# A nanobody against a HypC/HybG/HupF family chaperone

The target is a bacterial hydrogenase formation chaperone of the HypC/HybG/HupF family.

Target sequence: MCLSVPSKVVEIHAGDAATVETMGVQRQVSLALMPEAVELGDYVLIHVGFAMNKIDEADALESLALYQEMIALMDAPHESN

Starting nanobody (both chains are numbered sequentially): DVQLVESGGGVVQPGGSLRLSCVASGYISGIIAMGWYRQAPGKEREKVAHILINGGTRYADSAKGRFTISRDESKNTVYLQMNSLRPEDTAAYYCRAHDGYYLRSYWGQGTLVTVSS

Predicted structure:
């Protein structure tokens, strides 16, 4: 796996669980493996249903912007003859 | 652990040209974008241009038509060709690389560009 997608914490639940949003899709993940406390709006790296670590917000936003730019290039009409 | 080394800065007259180079080394297999930022005295750091792993480029409005970003994949090197330089281009120029696996950016130490008559 070569690319990761940052996931934003949109809701925190009792029992070390949270809802995260990844590219517009929400899912519940476990916070049980996190090395530090998580707050609403934090970006985290998810692996197999677990949040693993917090991502610096500027780096997460840059990653998302770069991915969106790459996706836009793939979807754009191109001229071919 | 990605290391970036910039070179090519210097002093040039208005209307002149410079070519900046940024050589990447270390754990570079996850890099999805490389680019150039600049910071003039008393100003915030701003993006100048970037090039994506798929070859797509983006330029700040102030750079369009004068600067060209390019990449030599065989040497892990990104270039910024700067033409028609103006005094307002005077700044420290920094190379940035963004890793898409660890979701981190790495920065070089910067190279100074001075445009003066």
């Amino acid at each position: 796996m070569c690319l990761s997608v940052p996931s934003k914490v949109v809701e925190i639940h009792a029992g070390d669980a949270a809802t995260v949003e990844t590219m517009g899709v929400q899912r519940q993940v476990s916070l049980a493996l996190m090395p530090e406390a998580v707050e609403l709006g934090d970006y985290v790296l998810i692996h197999v249903g677990f949040a693993m670590n917090k991502i610096d917000e500027a780096d997460a936003l840059e990653s998302l912007a770069l991915y969106q730019e790459m996706i836009a290039l793939m979807d754009a009409p191109h001229e071919s003859n | 652990d990605v290391q970036l080394v910039e070179s090519g800065g210097g002093v040039v007259q208005p209307g002149g040209s410079l070519r900046l180079s940024c050589v990447a080394s270390g754990y570079i297999s996850g890099i999805i974008a490389m680019g150039w930022y600049r910071q003039a005295p008393g100003k915030e750091r701003e993006k100048v241009a970037h090039i994506l792993i798929n070859g797509g480029t983006r330029y700040a409005d102030s750079a369009k038509g004068r600067f060209t970003i390019s990449r030599d994949e065989s040497k892990n090197t990104v270039y910024l060709q700067m033409n028609s330089l103006r005094p307002e281009d005077t700044a420290a120029y920094y190379c940035r690389a963004h890793d898409g696996y660890y979701l981190r950016s790495y920065w070089g130490q910067g190279t100074l560009v001075t445009v003066s008559s």

The structures here are computer models, so every effect on binding is a prediction rather than a measurement.

## CDR1 and CDR2 near the target's methionines

Round 1 makes two replacements in the starting nanobody, G30S and N54L. My read of the prediction is a probable gain in affinity. In CDR1, G30 has no lasting contact, while serine grazes target M1 and C2. In CDR2, N54 only brushes target M70 and L73, whereas leucine rests against M70. A nonpolar side chain suits a methionine neighbor, but the pair is tested together, so neither replacement can claim the credit. Both carry forward into the reference, the design against which new variants are judged.

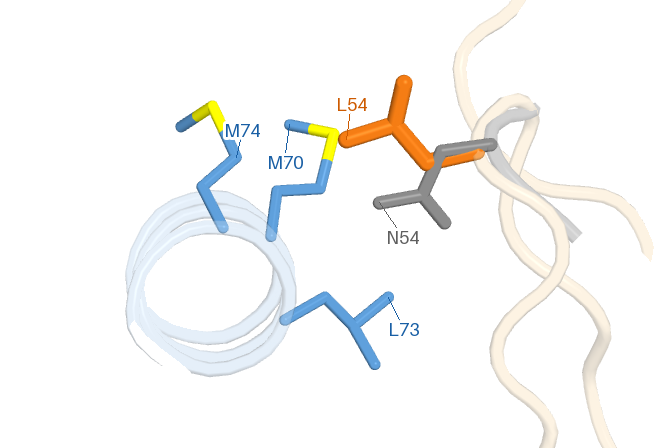
N54L beside target M70, L73 and M74, with the old side chain gray, the new one orange and target residues blue. In every panel, a dashed line is a polar contact in that particular model; some don't hold up in repeat predictions, and the text doesn't count them.

## The CDR3 turn and the CDR2 face

Round 2 tries Y101F in CDR3, and computed binding is about the same. Either ring lies against target C2, and either backbone hydrogen-bonds to target S4, so the tyrosine hydroxyl appears dispensable. Binder L103 also picks up target L45, to no evident benefit. Y101 stays.

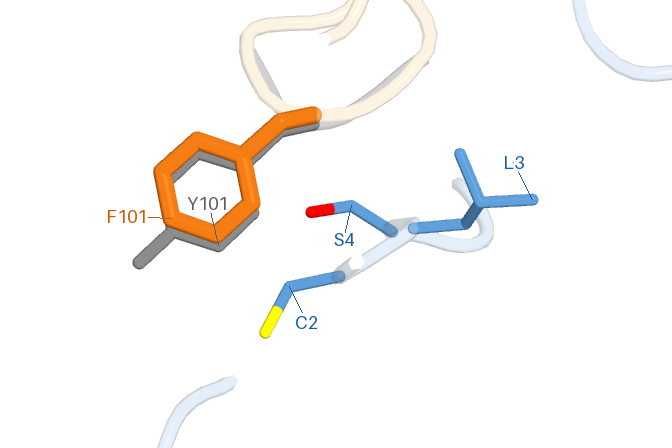
Y101F with target C2, L3 and S4.

Round 3 pairs H50N with G100T, and the prediction is far worse than for the reference. H50, in CDR2, normally hydrogen-bonds to target E69. G100, in CDR3, uses its backbone to bond with Y67 and the backbone of S4 on the target. The variant cannot be placed reliably, so there are no new contacts to read. Asparagine may fall short of E69, or branched threonine may crowd the turn. Neither is kept.

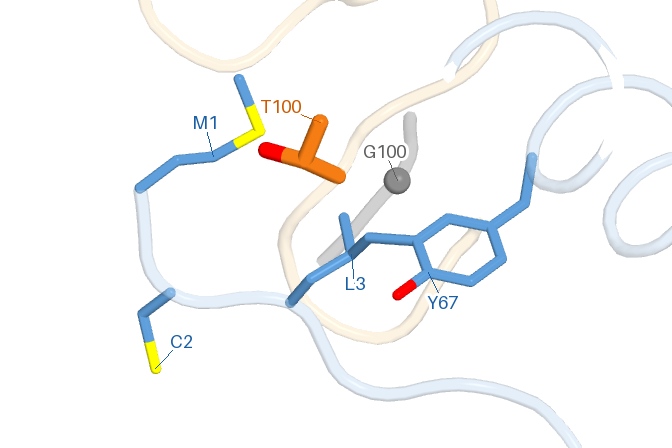
G100T with target M1, C2, L3 and Y67.

Round 4 tests G100P alone. I read this as a large predicted loss in affinity, again without a trustworthy model of the complex. Proline lacks a backbone NH and restricts the chain's shape, so it plausibly disrupts glycine's bonds to target S4 and Y67. G100 remains.

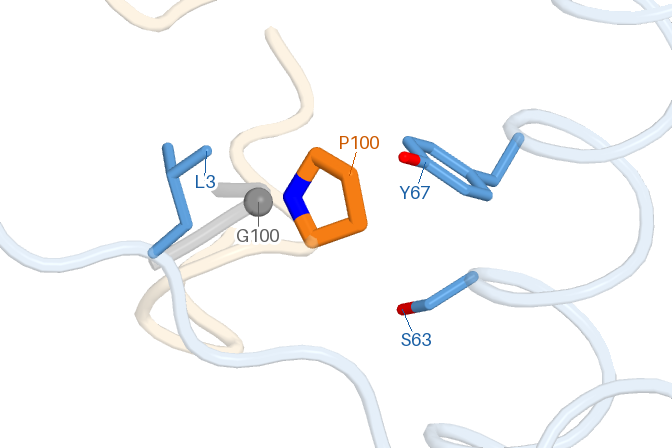
G100P with target L3, S63 and Y67.

Round 5 combines L52N in CDR2 with R96G in CDR3. Computed binding is much weaker, and no dependable pose emerges. In the reference, L52 leans on target E69 and M70, while R96 forms salt bridges with target D59 and E62. The pair gives up both a nonpolar contact and a charge, and glycine may also loosen the base of CDR3. This round cannot separate those effects, and both replacements are dropped.

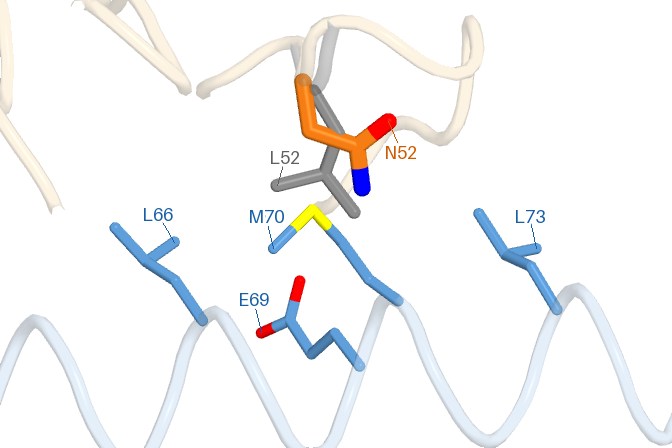
L52N, laid onto the earlier design's pose, with target L66, E69, M70 and L73.

Round 6 brings H50I and Y101H, which are predicted to fall far below the reference. Isoleucine cannot supply H50's hydrogen bond to target E69, and histidine offers target C2 a smaller, more polar ring than tyrosine does. With the variant's placement too uncertain to interpret, either could be responsible. Both are discarded.

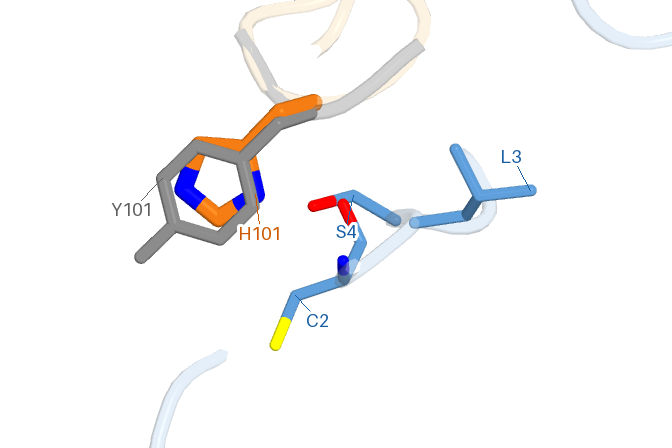
Y101H, laid onto the earlier design's pose, with target C2, L3 and S4.

## The patch around target P6 and I55

Round 7 shortens a CDR3 side chain with L103V, and the model suggests a gain in affinity. Leucine contacts target S4, P6 and I55; valine keeps P6 and I55 but trades S4 for D59. Binder H98 gains a hydrogen bond to the backbone of target S63, while framework residue K47 loses its salt bridge to target E62. My inference is that valine still covers the nonpolar patch while letting CDR3 settle better against the helix. V103 joins the reference.

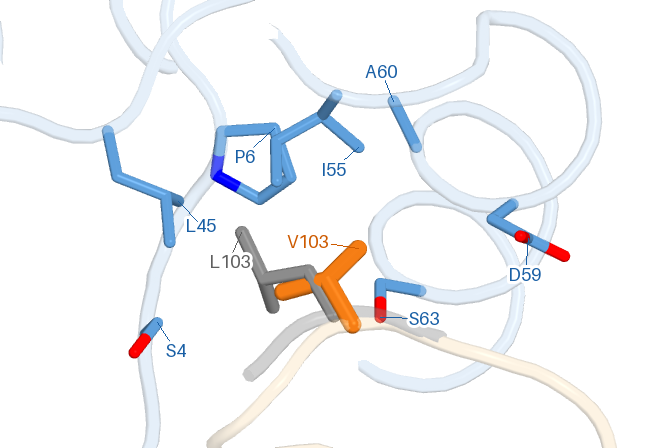
L103V with target S4, P6, L45, I55, D59, A60 and S63.

## Along the target's helix and N-terminus

Round 8 puts I32P into CDR1, and computed binding weakens. Isoleucine lies against L66 and Y67 on the target helix, whereas proline touches target L3 instead. Binder H98 also loses its bond to the S63 backbone. Binder K47, I53 and S105 gain contacts with target E62, M1 and D59, respectively, but these apparently cannot make up for the lost helix contacts. I32 stays.

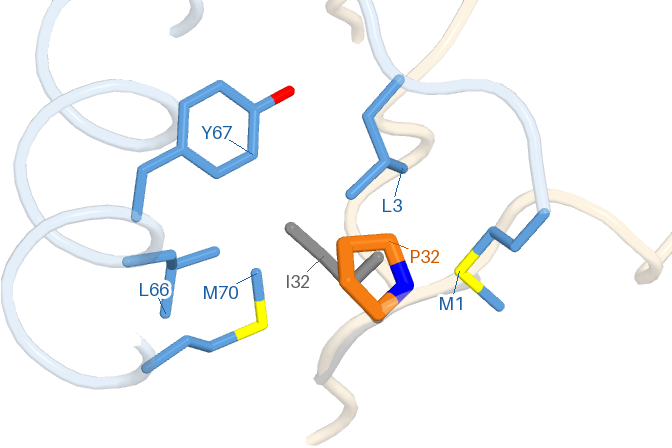
I32P with target M1, L3, L66, Y67 and M70.

Round 9 tries Y101D, with a worse prediction than the reference. Aspartate retains the contact with target C2 and the backbone bond to S4, and even adds a hydrogen bond to S4. The contacts alone therefore do not explain the loss. Since phenylalanine is tolerated, an aromatic surface may matter here, or a charge may be costly to shield from water. Tyrosine is retained.

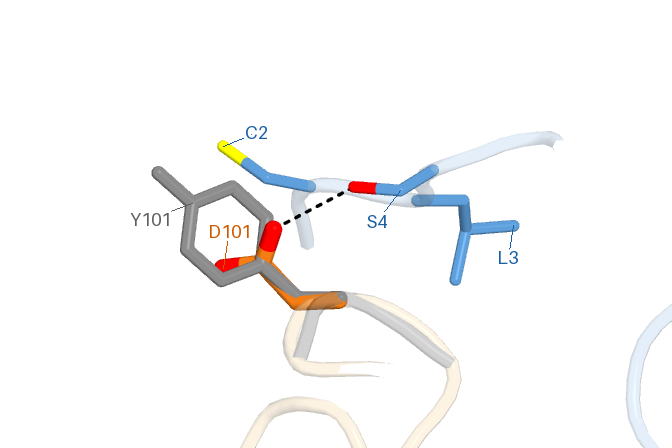
Y101D with target C2, L3 and S4.

Round 10 joins L54Y to R104N, and my read is a probable loss in modeled affinity. Tyrosine keeps leucine's contact with target M70 and reaches M1 too. At CDR3 position 104, both residues only skim target D59, and binder S105 gains a hydrogen bond to that aspartate. The contacts offer no clear cause, though the bulkier ring or the removal of a positive charge near D59 could contribute. Neither replacement is adopted.

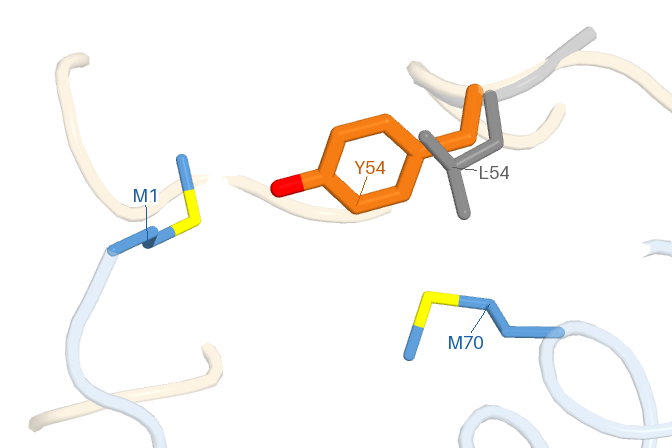
L54Y with target M1 and M70.

Round 11 tests L52R, for which computed binding is essentially unaltered. Arginine preserves leucine's contacts with target E69 and M70, reaches L66, and forms a salt bridge with E69. Its long aliphatic stem can probably stand in for leucine, while the new charge pair may only repay the cost of shedding water. The reference keeps L52.

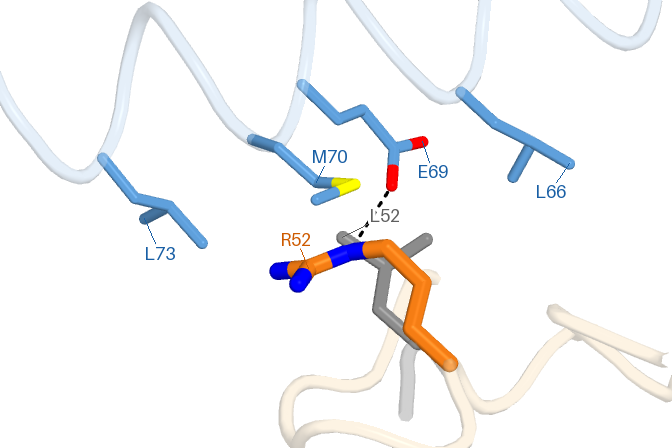
L52R with target L66, E69, M70 and L73.

## CDR3 and its neighbors

Round 12 combines G100S with V103L and is predicted to be far worse than the reference. Serine keeps glycine's backbone bonds, touches target L3 and Y67, and bonds to the C2 backbone. Leucine returns to target S4 in place of D59, and H98 loses its bond to the S63 backbone. Binder I32 and I53 now touch target M1, and K47 regains E62. This loss exceeds the gap between leucine and valine in round 7, suggesting that even a small side chain strains position 100. Both replacements are set aside.

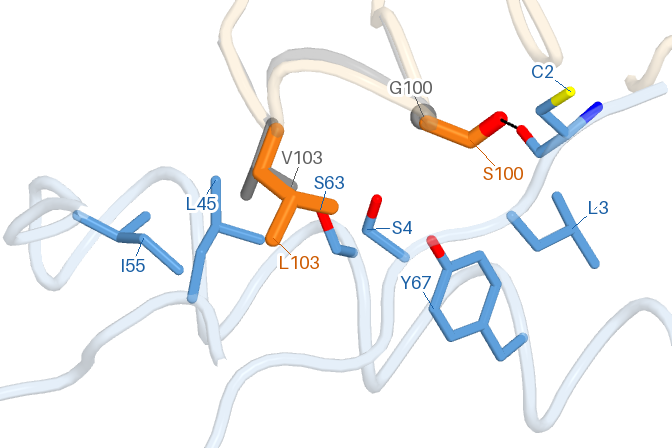
V103L and G100S with target C2, L3, S4, L45, I55, S63 and Y67.

Round 13 introduces R96P and D99N. Going by the model, there is probably no real difference. Proline gives up arginine's contact and salt bridge with target E62, position 99 just grazes target S63 either way, and binder I32 gains a contact with target L3. The salt bridge looks expendable, although compensation by D99N cannot be excluded. The reference is unchanged.

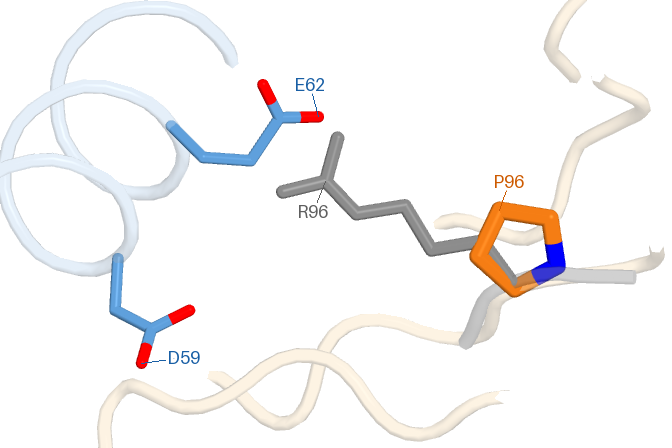
R96P with target D59 and E62.

Round 14 pairs S30I with V103M. Computed binding is much weaker, with no credible placement on the target. S30 normally only brushes target M1 and C2, while V103 sits against target P6, I55 and D59. Both replacements add bulk. An overlong methionine would fit the preference for valine over leucine, but isoleucine at 30 could also interfere. Neither carries forward.

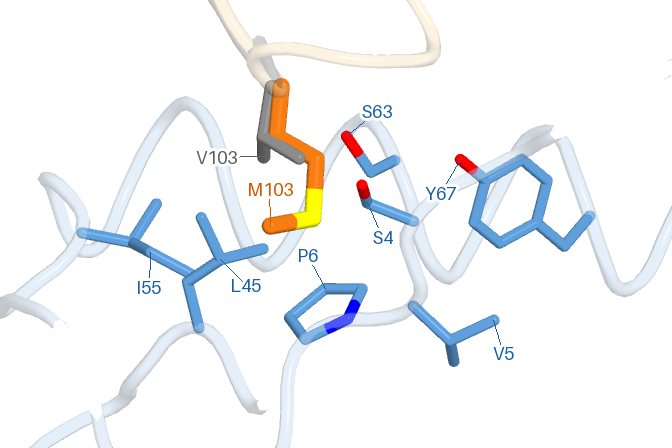
V103M with target S4, V5, P6, L45, I55, S63 and Y67.

Round 15 makes T57S and V103A, and the prediction comes out below the reference. Position 57, in CDR2, has no persistent target contact with either residue. Alanine at 103 keeps target I55 but loses P6 and D59. An underfilled patch is the likelier explanation, though an indirect effect of T57S remains possible. T57 and V103 stay.

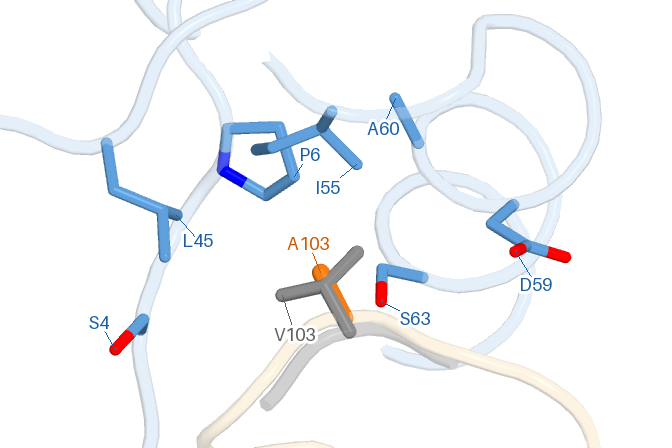
V103A with target S4, P6, L45, I55, D59, A60 and S63.

Round 16 tries R96N alone, and I read the predicted affinity as about the same. Asparagine has no stable target contact, so arginine's bridge to E62 disappears. Binder K47 pairs with that glutamate instead, and binder S105 hydrogen-bonds to target D59, which may compensate. Together with round 13, this suggests that the loss in round 5 owes more to L52N or to glycine itself than to the missing charge. R96 is kept.

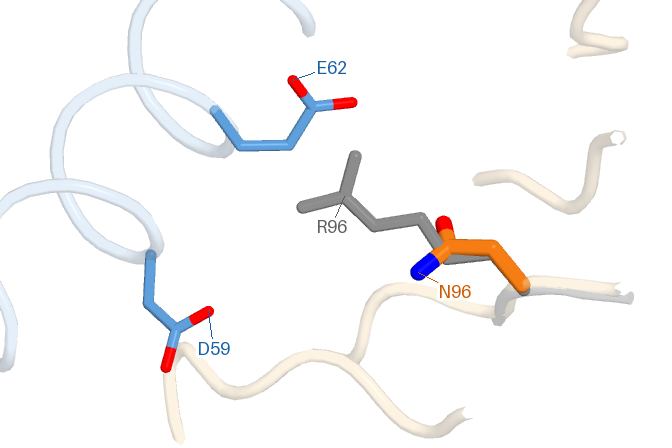
R96N with target D59 and E62.

Round 17 tests H98R, and computed binding is far weaker. Histidine nestles among target D59, E62, S63 and L66, hydrogen-bonding to both the side chain and backbone of S63. Arginine keeps the side-chain bond and adds a salt bridge and a backbone bond to D59, but loses the close fit against S63 and the bond to its backbone. The compact ring's shape seems to matter more than charge complementarity. H98 stays.

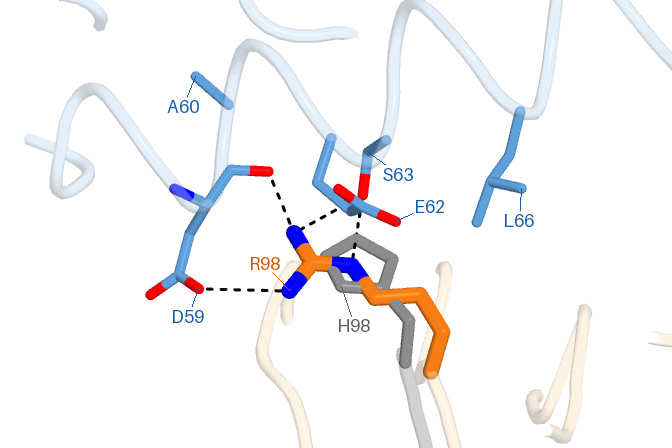
H98R with target D59, A60, E62, S63 and L66.

## The whole interface

The best design is the reference from round 7, carrying G30S, N54L and L103V. It is predicted to bind far better than the starting nanobody, with moderate confidence in the modeled interface.

Final nanobody: DVQLVESGGGVVQPGGSLRLSCVASGYISSIIAMGWYRQAPGKEREKVAHILILGGTRYADSAKGRFTISRDESKNTVYLQMNSLRPEDTAAYYCRAHDGYYVRSYWGQGTLVTVSS

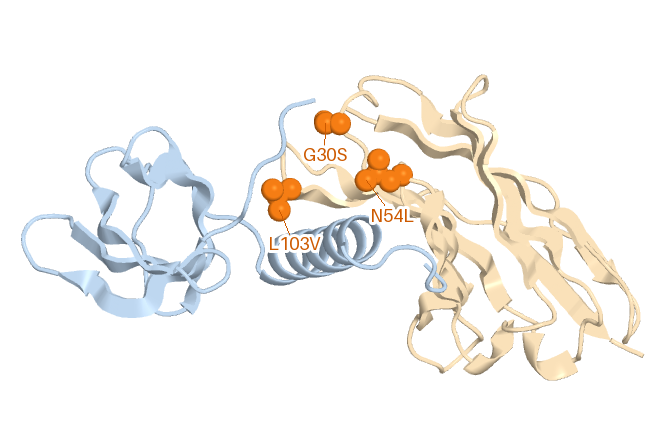
The final complex, with the target pale blue, the binder pale orange and side chains that differ from the start shown as orange spheres.

In these predictions, CDR3 carries much of the interface by linking the target's N-terminus to its helix. They favor histidine at binder position 98 against target S63, glycine at 100 for backbone bonds to target S4 and Y67, an aromatic tyrosine or phenylalanine at 101 beside target C2, and a mid-sized nonpolar valine at 103 over target P6 and I55.

Along the helix, they favor isoleucine at binder position 32 against target L66 and Y67, and leucine or arginine at 52 against E69 and M70. Binder H50, which bonds to E69, and L54, which rests on M70, are worth retaining, although both are tested only in pairs. Binder A33 against L66 and R58 paired with E69 also belong to the interface but are never varied. Position 96 tolerates losing its charge.

The predictions argue against any side chain at 100, proline at 32, arginine at 98, aspartate at 101, and residues longer or shorter than valine at 103. Overall, they favor a close fit to this target over extra salt bridges or hydrogen bonds.